The HPr domain-containing protein presents a site of mixed chemistry: exposed leucine and methionine side chains on helices, beside strands and loops rich in polar and charged groups. A binder has to cover the nonpolar surface while compensating any polar group it takes out of water. Here the binder is a nanobody, and both chains are numbered sequentially, with no antibody numbering scheme. Every structure and binding outcome below comes from computation rather than experiment.

Target sequence: MRTHEFMIHSDFHRDDLMSVSSQASRFSSDISLSFTDADHEQRVDVKSLLGMALLPIRHGSVVRLQTRGRDELEALEYMLNVLEKGLT

Starting nanobody: QVQLQQSGGGLVQAGGSLRLSCAASGRTSSIFLTGWFRQAPGKEREFVGGINLRIDSTTYADSVRGRFTISRDDAKATVYLQMNSLKPEDTAVYYCATSSRALRLERLGSDDIWGQGTQVTVSS

Each design makes one substitution in the parent sequence, the best nanobody up to that point, and is compared with it.

## Design 1: Leu33 to Val

With Leu33 to Val applied in CDR1, predicted binding is greatly reduced. Both side chains rest against the target's Leu50 and Leu54, but the shorter, β-branched valine probably fits between them less well. The parent stays.

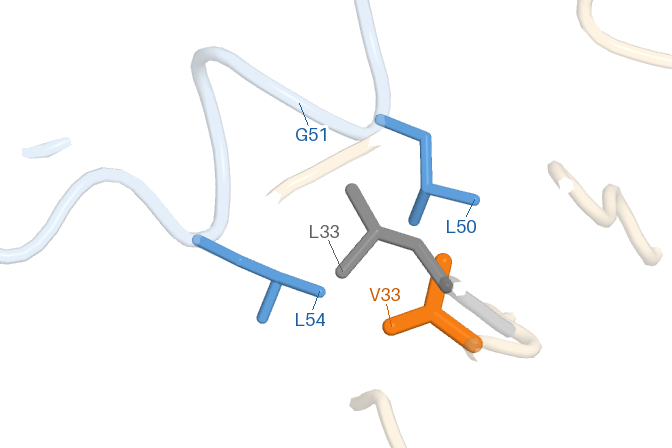
Leu33 to Val beside target Leu50, Gly51 and Leu54, with the old side chain gray, the new one orange and target residues blue. In every panel, a dashed line is a polar contact in that particular model; the text goes by what most predictions agree on, which may be fewer bonds.

## Design 2: Ala97 to Leu

All told, the Ala97 to Leu variant is predicted to bind more strongly. Alanine at this CDR3 position only grazes target Leu50, whereas leucine sits against it, plausibly burying more nonpolar surface. The binder's Phe37 gives up its contact with Leu50, and its Ile55 meets target His40. This becomes the parent sequence.

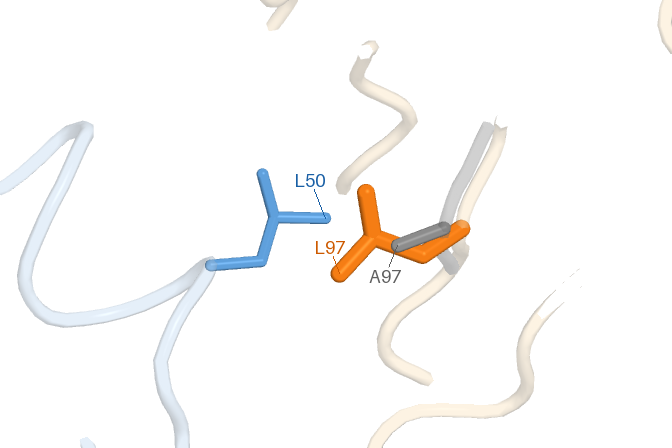
Ala97 to Leu beside target Leu50.

## Design 3: Gly35 to Asn

Predicted affinity for Gly35 to Asn, in CDR1, is severely compromised. Glycine lies at the edge of contact with target Leu50, where a polar side chain may find no room. The variant has no reliable modelled pose, so that explanation is tentative. Gly35 stays.

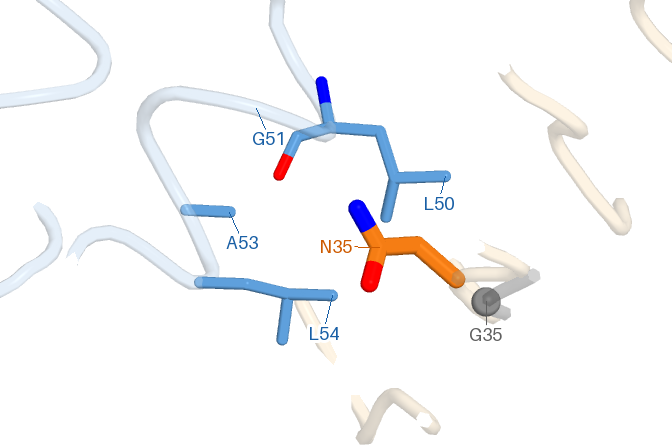
Gly35 to Asn, laid onto the earlier design's pose, with target Leu50, Gly51, Ala53 and Leu54.

## Design 4: Asp112 to Gly

Computed binding after Asp112 to Gly, in CDR3, is much weaker. Aspartate lies against target Ser48 and hydrogen-bonds to it and to the backbone of Leu49 and Leu50, probably capping the start of their helix. Glycine keeps no lasting contact. The binder's Ser99 also loses its hydrogen bond to Ser48, and Ile55 leaves target His40. Asp112 stays.

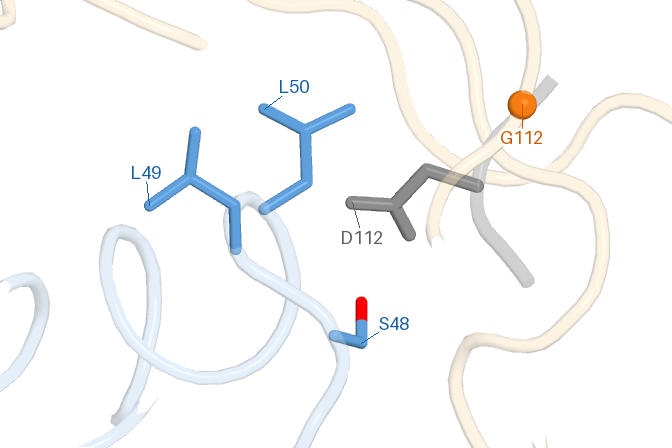
Asp112 to Gly beside target Ser48, Leu49 and Leu50.

## Design 5: Leu33 to Val

Introduced into the parent sequence that now carries Leu97, Leu33 to Val produces a large predicted loss in binding. Valine still meets target Leu50 and Leu54, but this time binder Ser99 loses its bond to target Ser48. Extra bulk at 97 apparently cannot compensate for a shorter residue at 33. Leu33 stays.

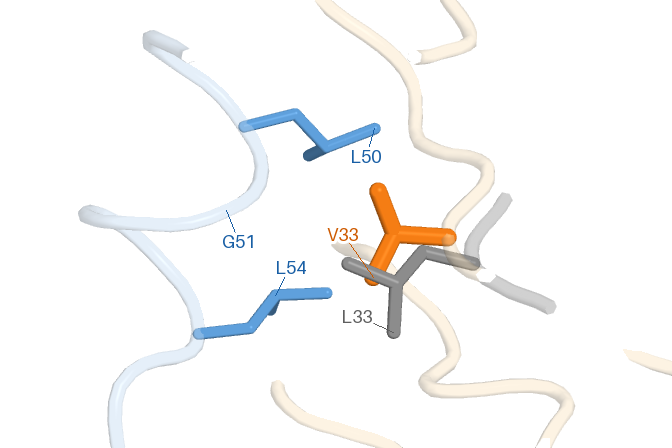
Leu33 to Val beside target Leu50, Gly51 and Leu54.

## Design 6: Arg107 to Ser

With Arg107 to Ser applied in CDR3, binding is presumably maintained. Arginine's contact and salt bridge with target Asp30 disappear, and serine only brushes target Arg43. The ion pair seems to add little, as is common where water competes for the charges. The parent is kept.

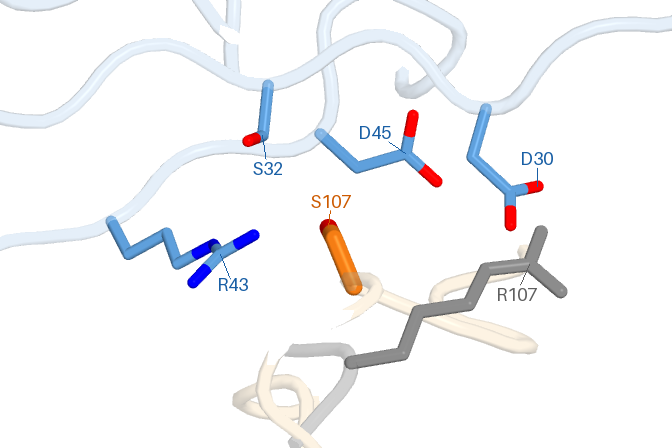
Arg107 to Ser with target Asp30, Ser32, Arg43 and Asp45.

## Design 7: Arg107 to Lys

The Arg107 to Lys variant is expected to bind about as well as the parent. Lysine keeps the positive charge but scarcely reaches target Asp30, again suggesting that the salt bridge is dispensable. Arg107 stays.

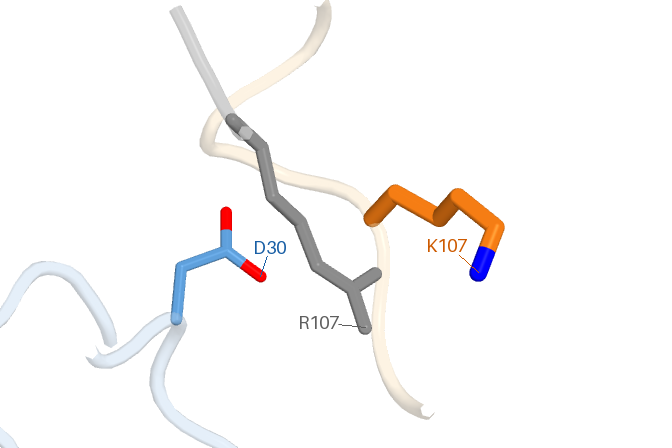
Arg107 to Lys near target Asp30, with the old binder laid onto the new pose.

## Design 8: Leu97 to Phe

Predicted affinity for Leu97 to Phe is badly compromised. The ring contacts target Leu50, as leucine does, and the backbone of binder Ser110 gains a hydrogen bond to target Asp45. These contacts do not explain the drop; perhaps a space that suits leucine better than alanine is too tight for a rigid ring. Leu97 stays.

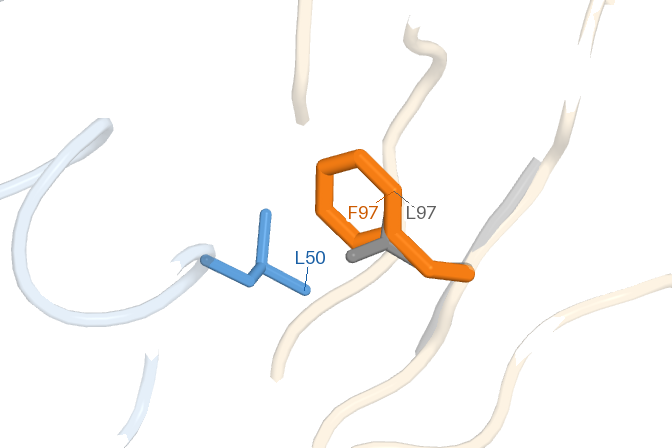
Leu97 to Phe beside target Leu50.

## Design 9: Leu33 to Trp

Modelled binding after Leu33 to Trp is weaker. Tryptophan keeps the contacts with target Leu50 and Leu54 and adds Val44. However, binder Asp112 loses its bond to the Leu50 backbone and Ile55 leaves target His40, suggesting that the bulky ring shifts the interface. Leu33 stays.

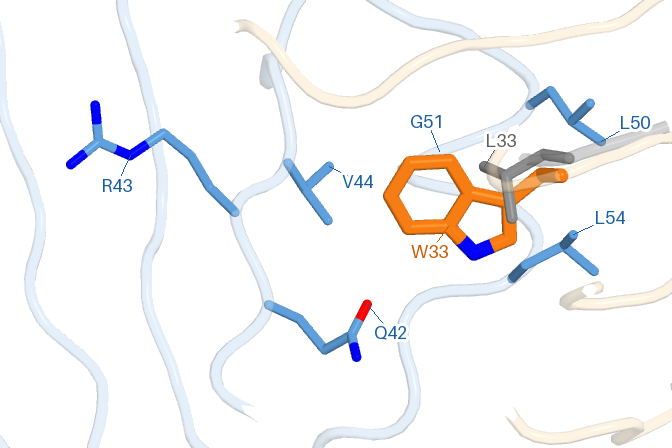
Leu33 to Trp with target Gln42, Arg43, Val44, Leu50, Gly51 and Leu54.

## Design 10: Leu33 to Asp

Introduced into the parent sequence, Leu33 to Asp produces a steep loss in predicted binding. Aspartate also touches target Leu50 and Leu54, but these neighbors cannot repay a charge for its lost water, which is the likely cost. The bond from binder Ser99 to target Ser48 goes too. Leu33 stays.

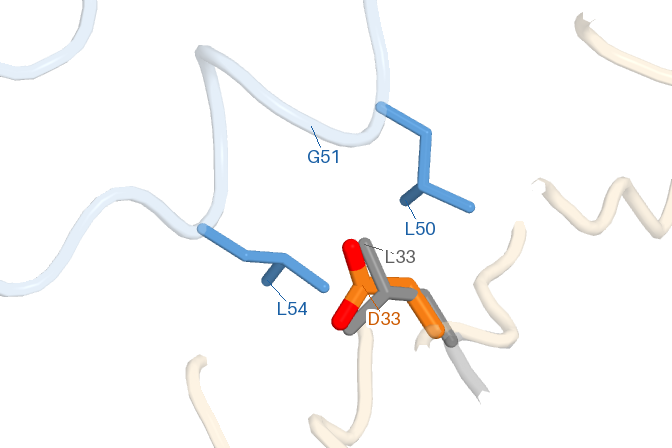
Leu33 to Asp beside target Leu50, Gly51 and Leu54.

## Design 11: Ser110 to Glu

With Ser110 to Glu applied in CDR3, predicted binding is essentially maintained. Serine only skims target Asp45 and Ser48, and glutamate makes no consistent contact, so little appears to be lost or gained. The parent is kept.

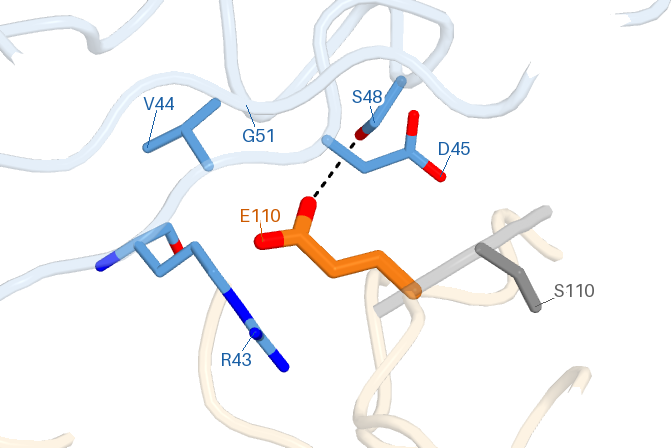
Ser110 to Glu with target Arg43, Val44, Asp45, Ser48 and Gly51.

## Design 12: Thr59 to Pro

All told, the Thr59 to Pro variant is predicted to bind more weakly. In CDR2, threonine lightly touches target Arg14 and Leu54, while proline meets Leu54 more fully. Binder Asp111, though, comes close to the like-charged target Asp45. That repulsion, or proline's constraint on the backbone, may outweigh the added contact. Thr59 stays.

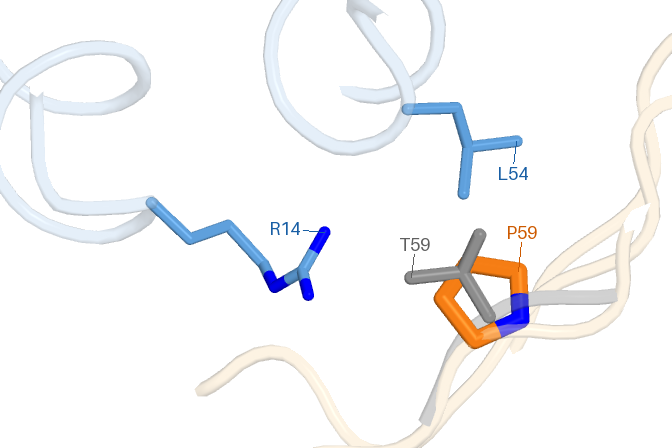
Thr59 to Pro beside target Arg14 and Leu54.

## Design 13: Asp112 to Tyr

Computed affinity for Asp112 to Tyr is severely compromised. The variant cannot be placed on the target with confidence, so its contacts are unknown. A large neutral ring is unlikely to reproduce the carboxylate's bonds to target Ser48 and the adjoining backbone. Asp112 stays.

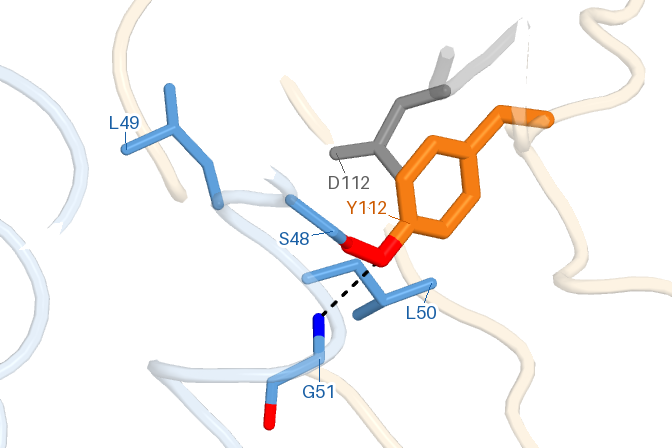
Asp112 to Tyr with target Ser48, Leu49, Leu50 and Gly51.

## Design 14: Gly50 to Arg

Predicted binding after binder Gly50 to Arg, in CDR2, is far weaker. Glycine just reaches target Leu54, and a long, charged side chain would probably crowd that nonpolar surface. No dependable pose emerges to confirm this. Gly50 stays.

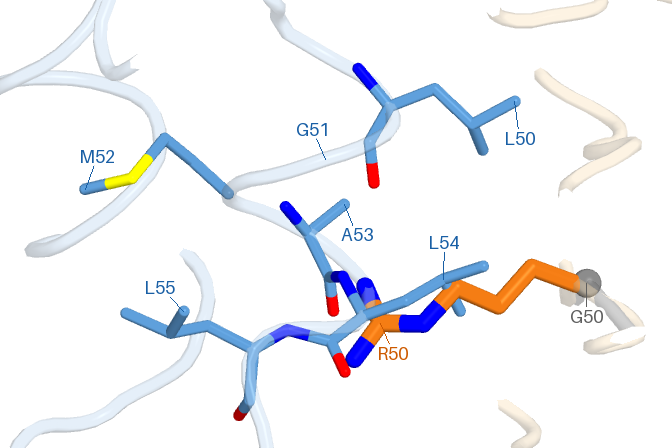
Gly50 to Arg, laid onto the earlier design's pose, with target Leu50, Gly51, Met52, Ala53, Leu54 and Leu55.

## Design 15: Ser57 to Arg

Introduced into the parent sequence, Ser57 to Arg produces a predicted gain in binding. Serine at this CDR2 position has no stable partner on the target. Arginine has the length and charge to form a salt bridge with target Asp37, the likely source of the gain. This becomes the parent sequence.

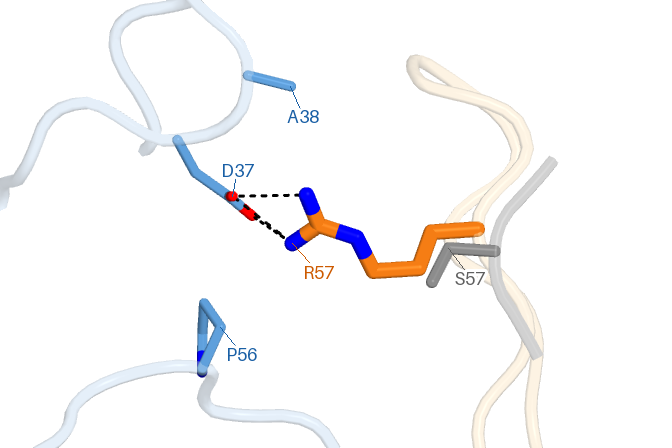
Ser57 to Arg with target Asp37, Ala38 and Pro56.

## Design 16: Asp111 to Ala

With Asp111 to Ala applied in CDR3, predicted binding is enhanced. Neither residue holds a contact with the target, so contacts do not explain the result. Removing the charge might ease longer-range repulsion from target Asp45 or change the loop's preferred shape. The substitution joins the parent sequence.

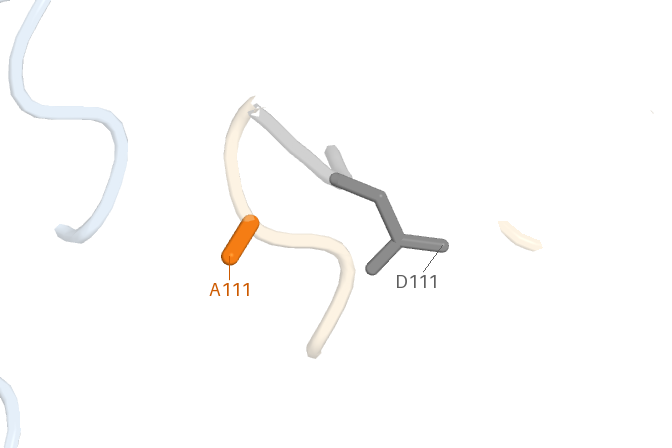
Asp111 to Ala, with no target residue close enough to be drawn.

## Design 17: Asp112 to Ser

The Asp112 to Ser variant is predicted to bind much more weakly. Serine only grazes target Ser48 and Leu49, its short, neutral side chain apparently unable to replace aspartate's hydrogen bonds. Binder Asn52 gains a bond to target Gln42, while binder Arg54 loses one to the backbone of target Glu41. Asp112 stays.

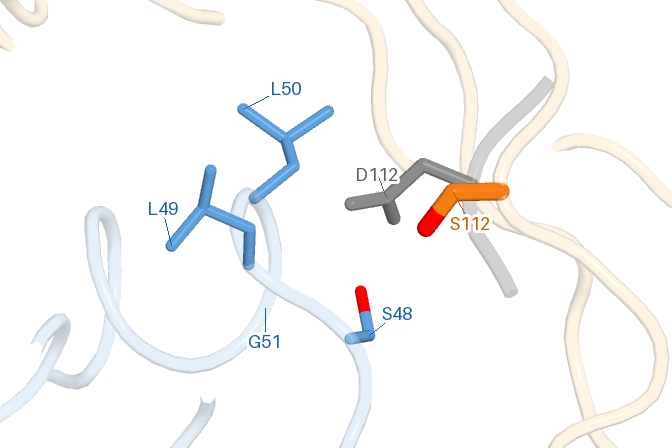
Asp112 to Ser with target Ser48, Leu49, Leu50 and Gly51.

## What the target wants

The best design combines Ala97 to Leu, Ser57 to Arg and Asp111 to Ala. It has a confidently modelled interface and is predicted to bind far better than the starting nanobody.

Final sequence: QVQLQQSGGGLVQAGGSLRLSCAASGRTSSIFLTGWFRQAPGKEREFVGGINLRIDRTTYADSVRGRFTISRDDAKATVYLQMNSLKPEDTAVYYCLTSSRALRLERLGSADIWGQGTQVTVSS

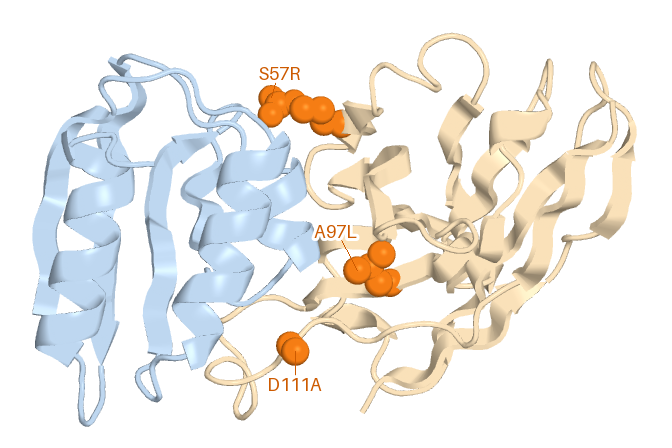
The whole final complex, with the target pale blue, the binder pale orange and side chains that differ from the start as orange spheres.

The predictions favor close nonpolar fit around the target's helices. Leucine suits binder position 33, against target Leu50 and Leu54, and position 97, against Leu50. The framework residues Phe37, Phe47 and Trp114, never varied here, extend the cover to target Arg14, Met18, Leu49 and Ala53.

Among polar contacts, the predictions favor keeping binder Asp112, bonded to target Ser48 and the Leu49 and Leu50 backbone, with Ser99 also engaging Ser48. They also favor arginine at 57, paired with target Asp37, and alanine over aspartate at 111. Positions 107 and 110 tolerate the substitutions tried.

The changes to avoid, on these predictions, are shorter, charged or bulky residues at 33, an aromatic ring at 97, proline at 59, any loss of the carboxylate at 112, and sizeable polar side chains in place of the binder's Gly35 and Gly50.